The binder covers a surface of a bacterial DUF2283 domain-containing protein made up of several strands and the loops between them, where acidic side chains lie among small hydrophobic ones. It is a nanobody (VHH), whose CDR2 and nearby framework pair with the backbone of one target strand while CDR3 lies across the adjoining face.

Target sequence: MKISYDAEVDALSITFRETTVTTQHLAEGIAADYDAEGQLAGIEILDAVKRFGGQETLRQVIIEGIGLSVTNENMTNVEKTTA

Starting nanobody: QVQLVESGGGSVQAGGSLRLSCAASGNISSIKYMGWFRQAPGKEREGVAALKTSNGIAYYADSVKGRFTVSLDNAKNTVYLQMNSLKPEDTALYYCAAFVRPLAPSSLYPELVKYWGQGTQVTVSA

Predicted structure:
Amino acid sequence: MKISYDAEVDALSITFRETTVTTQHLAEGIAADYDAEGQLAGIEILDAVKRFGGQETLRQVIIEGIGLSVTNENMTNVEKTTA
Amino acid sequence: QVQLVESGGGSVQAGGSLRLSCAASGNISSIKYMGWFRQAPGKEREGVAALKTSNGIAYYADSVKGRFTVSLDNAKNTVYLQMNSLKPEDTALYYCAAFVRPLAPSSLYPELVKYWGQGTQVTVSA
Repeated sequence: MKISYDAEVDALSITFRETTVTTQHLAEGIAADYDAEGQLAGIEILDAVKRFGGQETLRQVIIEGIGLSVTNENMTNVEKTTA
Repeated sequence: QVQLVESGGGSVQAGGSLRLSCAASGNISSIKYMGWFRQAPGKEREGVAALKTSNGIAYYADSVKGRFTVSLDNAKNTVYLQMNSLKPEDTALYYCAAFVRPLAPSSLYPELVKYWGQGTQVTVSA
């Protein structure tokens, strides 16, 4: 999974898999990319910092519960693992 | 520093096909994505299709899925739009577009386009 931010155009993207996609607009400035099987391959957000009300959301990334069986990744809302 | 020249527009009856071409010149090494937008009278410019120049991965608007194909000839720096099963709703001025930003995978937003062509008219009659 790749998370990318373009500060010049204020665009945030999340790419789950790089493949040929059909893009659907979900709302103004928010789009989803679907592969040939209809599975989600990406999400794109224009005016990202503007929508968030500032850059605070981009200063820290907290990752919880993804691919994990074992560890706490940060100090906030972290699920303890027992593996 | 990039010039885009479209060709291949014209008139066709519904169900027909057209192939658009867009030749890029100038600082073409900076181009990361190339594609097509269109604008019908009284409507906003909307994305149609684009591809990533490094690997050919393509992005399509839902309205053209299965009917249009975007492709690239790297040797000629030319992007094509093959338009099949054309509908009157496809009638528009079609613009070639180039993106120079490596972090903008949604090639279908006009806000992300750096260079525009002058457009080529496609007219589909019922």

Residues are numbered sequentially along each chain, not by an antibody scheme, and every substitution is in the binder. All structures and changes in binding come from a computational model, not from measurement. Each candidate is built on the running best, initially the starting nanobody, and compared with it.

The first candidate is I57Y/S106N. In CDR2, I57 packs against target E18 and T19, and in CDR3, S106 hydrogen-bonds to target E44. The pair scores below the starting design and cannot be placed reliably on the target. Both new side chains are larger and may crowd their sites, but their effects cannot be separated.

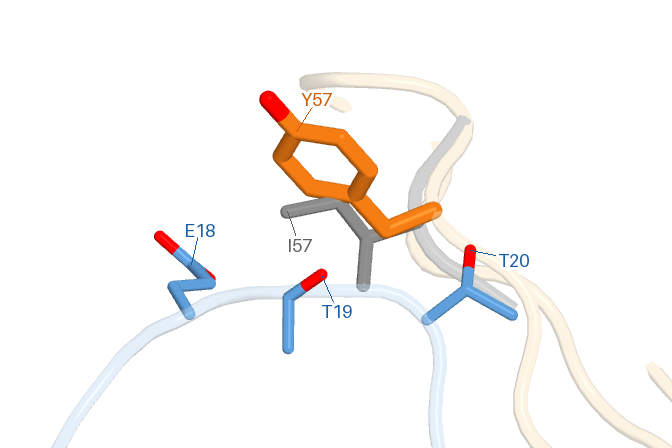
I57Y overlaid on the earlier pose near target E18, T19 and T20, with the old side chain gray, the new one orange and target residues blue. The close-ups each come from a single predicted structure, whose polar contacts are dashed; the text counts only contacts that most of the models share.

A104D/Y109I alters two CDR3 residues. A104 has no stable contact, whereas Y109 rests against target H25, G29, A31 and L46 and hydrogen-bonds to the backbone of I30 and A31. Predicted binding weakens, and the complex has no dependable model. Losing the ring or adding negative charge near an acidic surface could each contribute.

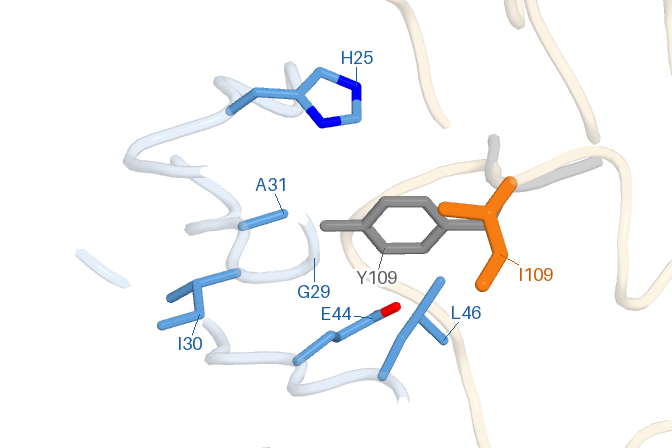
Y109I overlaid on the earlier pose, with target H25, G29, A31 and L46.

In CDR2, N55H/Y59P replaces an asparagine that grazes target E18 and a tyrosine that packs on target V21. This candidate also scores below the start, with its placement uncertain. Proline lacks an amide hydrogen and could distort the segment that pairs with the target strand, although the histidine may share responsibility.

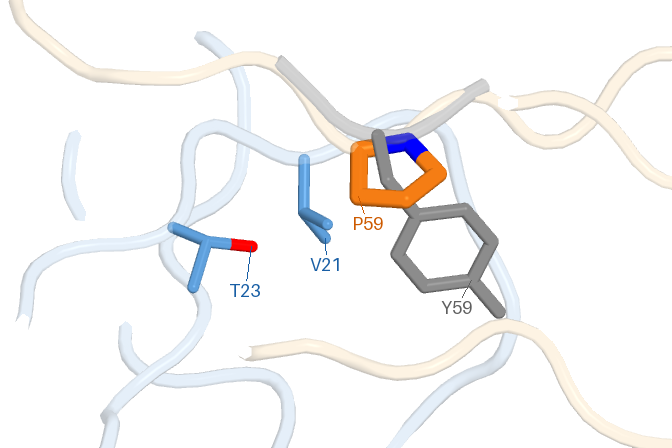
Y59P overlaid on the earlier pose, beside target V21 and T23.

L108N/L112W exchanges two CDR3 leucines, L108 lying on target T23 and L112 on target V9 and L46. The combination is predicted to weaken binding, and no trustworthy arrangement emerges. One site becomes polar and the other much bulkier, and either might disturb the packing.

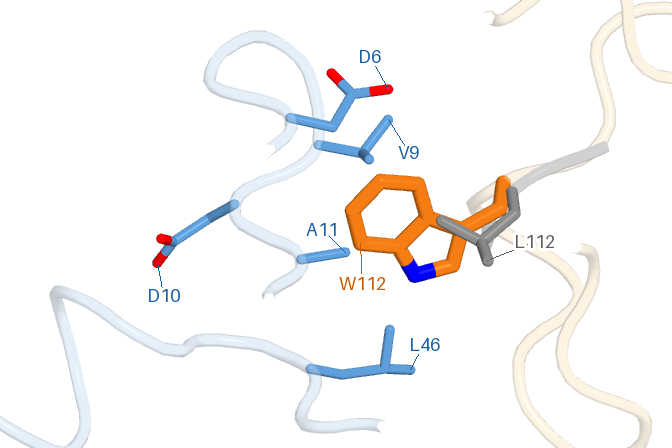
L112W overlaid on the earlier pose, near target V9, A11 and L46.

Y109V, made alone, removes the ring that spans target H25, G29, A31 and L46. It scores level with the start and is not kept. Valine reaches only L46, and binder L112 loses that contact. New hydrogen bonds, from binder N55 to target E18 and from binder S106 to target T23 and D33, may make up the difference.

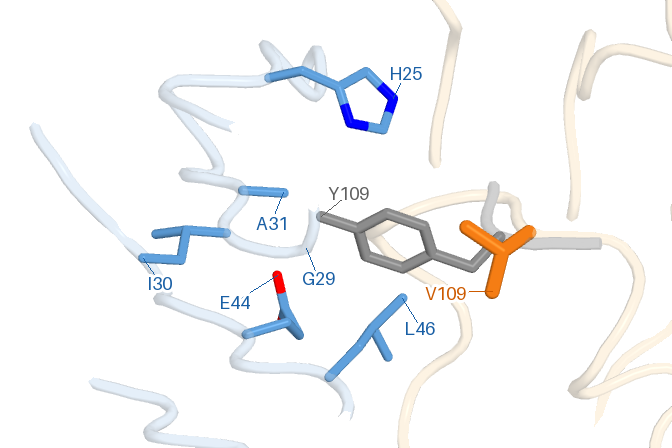
Y109V, with target H25, G29, I30, A31, E44 and L46.

L112Y puts an aromatic ring in place of the leucine touching target V9 and L46. The candidate scores below the start and has no reliable docked structure. Together with the earlier tryptophan variant, this suggests that the small hydrophobic patch accommodates leucine more readily than a large ring.

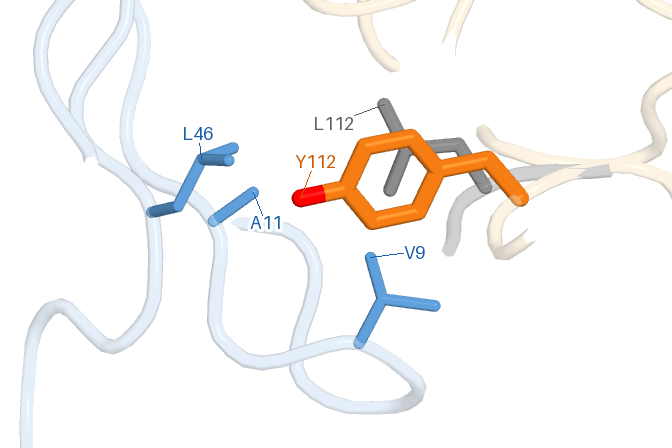
L112Y near target V9, A11 and L46.

G56S adds a side chain at a CDR2 position that makes no lasting contact with the target. Binding is predicted to strengthen, and this candidate becomes the running best. Serine makes no lasting contact either, so the contacts do not explain the gain. It may restrict a flexible turn.

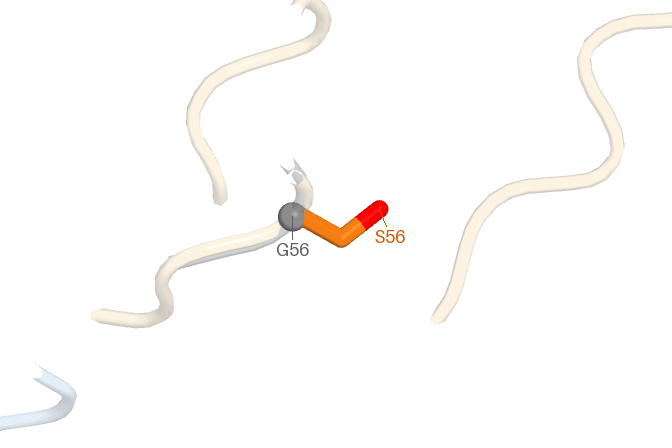
G56S, with no target residue close enough to be drawn.

S106P/Y109F returns to CDR3, where S106 packs on target E44 and Y109 covers target H25, G29, A31 and L46, hydrogen-bonding to the A31 backbone. The pair scores far above the running best, and both substitutions are carried forward. P106 has no consistent contact, while F109 gives up the hydrogen bond and extends its packing to I30 and E44. Binder S107 gains a backbone hydrogen bond to target H25 and binder E111 meets target L46, although binder L103 stops packing on target S4. Proline may shape the loop and phenylalanine may sit better without a hydroxyl, but neither is tested alone.

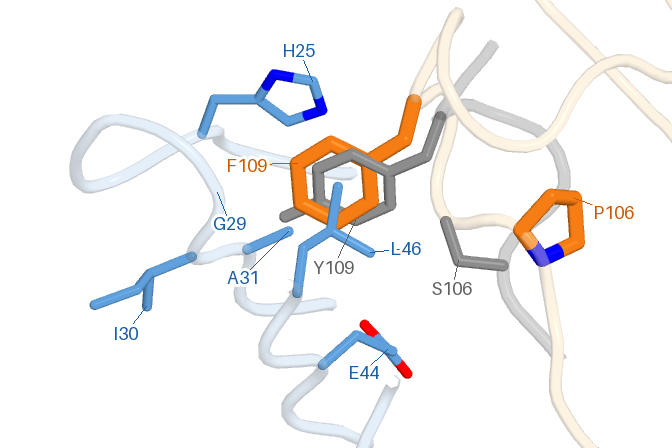
Y109F and S106P, with target H25, G29, I30, A31, E44 and L46.

S107K lengthens the CDR3 serine that hydrogen-bonds to target E44 and, through the backbone, to target H25. It scores below the running best. Lysine forms a salt bridge with E44, but the H25 bond disappears. A complementary charge apparently does not replace the close fit of a small polar residue.

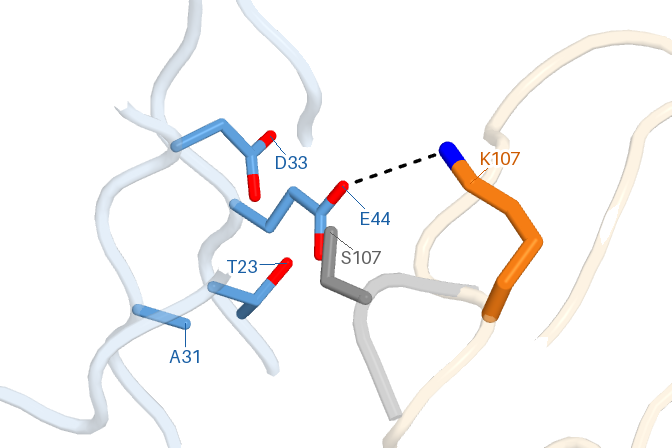
S107K among target T23, A31, D33 and E44.

E111Y replaces the CDR3 glutamate that packs against target L46. Predicted binding weakens sharply. Tyrosine touches both V9 and L46, but binder L112 loses L46, binder F109 loses target I30, and binder S107 loses its bond to target H25. The ring probably gains its contact by displacing its neighbors.

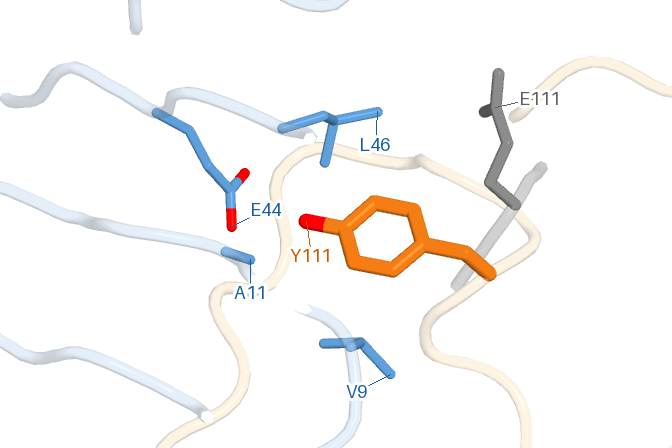
E111Y near target V9, A11, E44 and L46.

F109I exchanges the ring lying on target H25, G29, I30, A31, E44 and L46 for a branched side chain. The result scores far below the running best. Isoleucine retains only L46. Binder L103 regains packing on target S4, but binder S107 loses its H25 bond and its packing on E44, and binder Y59 leaves target D33. Since valine was tolerated in the starting design, the need for a ring seems to depend on context, perhaps because P106 cannot compensate as S106 did.

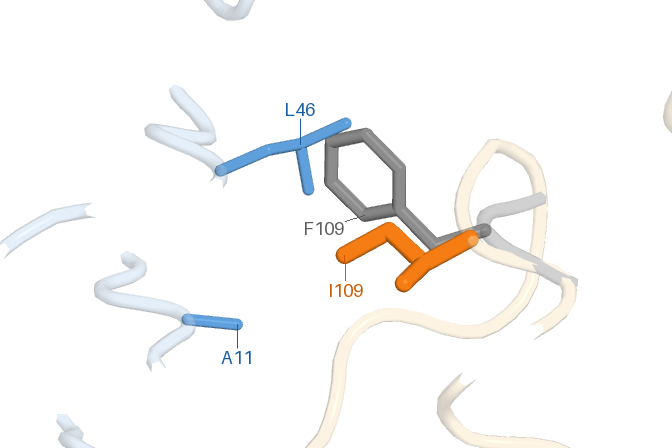
F109I with the old binder overlaid on the new pose, beside target A11 and L46.

L103E introduces a charge at a CDR3 residue that packs on target D6 and makes a backbone hydrogen bond to target S4. Predicted binding is essentially unchanged, and leucine is retained. Glutamate only brushes target K2, which suggests that the leucine's contacts contribute little.

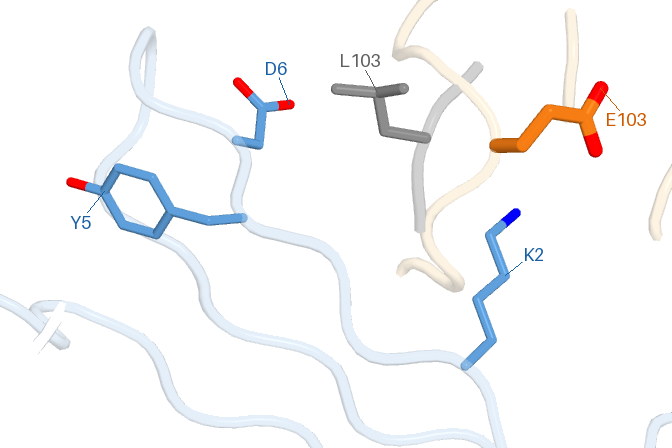
L103E near target K2, Y5 and D6.

L108Y enlarges the CDR3 leucine resting on target T23. It is predicted to weaken binding greatly. Tyrosine packs on T23 and H25 and hydrogen-bonds to the T23 backbone, yet binder S107 loses its bonds to both target H25 and E44. As at position 111, the added bulk appears to cost more next door than it gains locally.

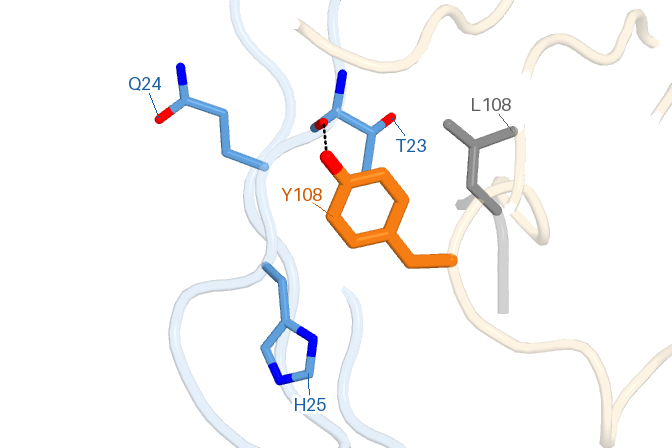
L108Y alongside target T23, Q24 and H25.

N55D/Y59R changes two CDR2 residues. In the running best, N55 hydrogen-bonds to target E18 and Y59 packs on target V21 and D33. The candidate scores below that design. R59 keeps V21 and forms salt bridges with target D33 and E44, but D55 brings a negative charge close to E18. Binder L103 also loses its packing on target D6, and binder S107 its bond to target H25. Repulsion and a shifted CDR3 are both plausible causes, so arginine cannot be judged separately.

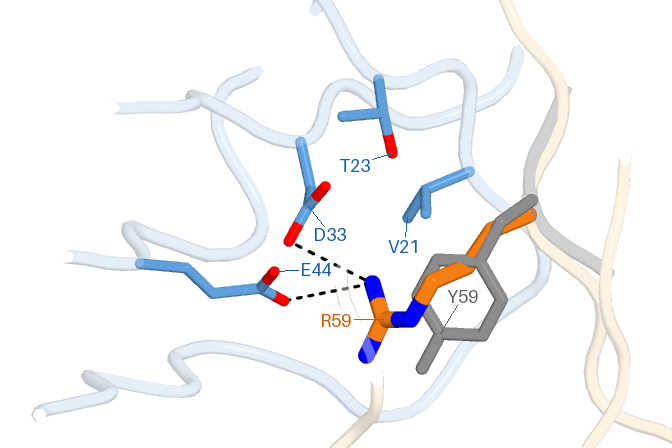
Y59R with target V21, T23, D33 and E44.

R101Y replaces the CDR3 arginine that forms a salt bridge with target D6 and packs on target V9. It scores above the running best and is adopted. Tyrosine lies against target E8 and V9, while binder L103, A104 and P105 gain packing on target Y5, D6 and S13, respectively. Closer seating of this stretch of the loop probably outweighs the lost charge pair.

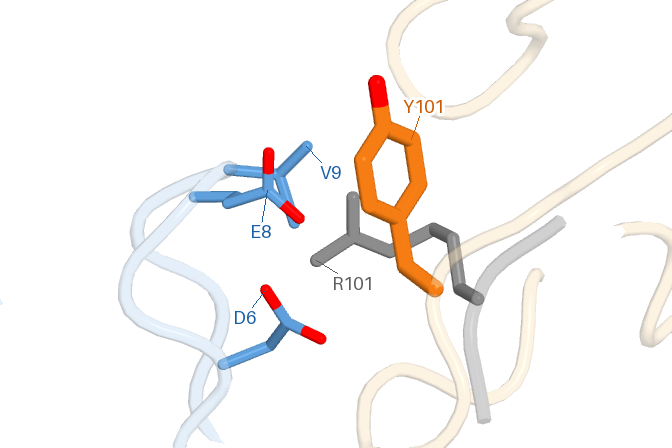
R101Y beside target D6, E8 and V9.

S107W places a large ring where serine now hydrogen-bonds to target H25, D33 and E44. Predicted binding falls far below that of the running best. Tryptophan makes none of these bonds and packs on target T23 instead. Binder P105 picks up E44, but binder A58, Y59 and F109 lose contacts with target T20, D33 and I30, respectively. As with lysine, the site seems too confined for the larger side chain.

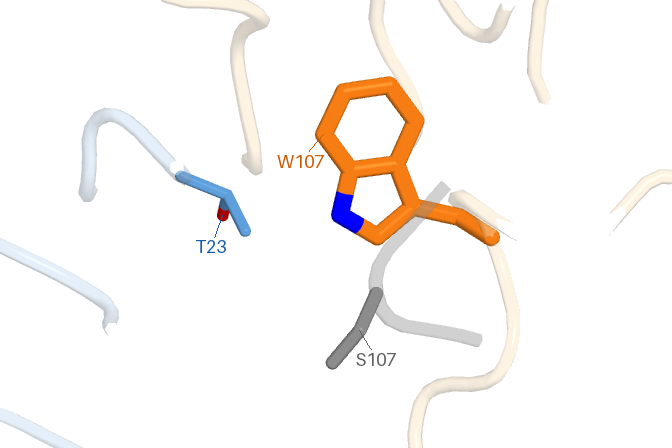
S107W with the old binder overlaid on the new pose, near target T23.

The best design overall is G56S/R101Y/S106P/Y109F, which scores far above the starting nanobody and has a confidently predicted interface.

Final nanobody: QVQLVESGGGSVQAGGSLRLSCAASGNISSIKYMGWFRQAPGKEREGVAALKTSNSIAYYADSVKGRFTVSLDNAKNTVYLQMNSLKPEDTALYYCAAFVYPLAPPSLFPELVKYWGQGTQVTVSA

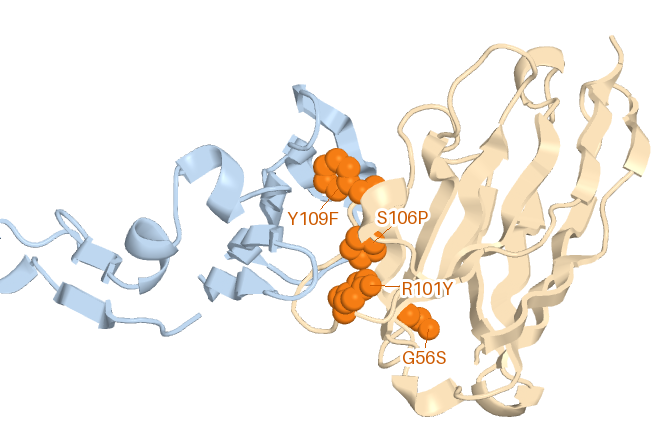
The final complex, with the target pale blue, the binder pale orange and the side chains that differ from the start shown as orange spheres.

Against this target, the predictions favor a closely fitted CDR3 next to an intact backbone pairing. Binder A58 and Y60 pair with target V21 and T23, while binder K52 forms a salt bridge with target E18, although none of these three binder residues is varied. In CDR3, the favored arrangement has phenylalanine at 109 across target H25, G29 to A31, E44 and L46, accompanied by proline at 106. Position 107 suits a small polar serine that bonds to target H25, D33 and E44. Leucines at 108 and 112 cover target T23 and the V9/L46 patch, glutamate at 111 rests on L46, and tyrosine at 101 lies on target E8 and V9. Serine is preferred to glycine at 56 despite making no stable contact, and position 103 accepts leucine or glutamate.

The predictions disfavor large rings at binder positions 107, 108, 111 and 112, lysine at 107, and isoleucine at 109 in the proline-containing loop. Proline at 59 and an acid at 55 are also suspect, though each appears only in a double substitution. On this acidic surface, a new salt bridge or extra contact does not by itself improve predicted binding, and the candidates that give up the bond between binder S107 and target H25 all score below the design they come from.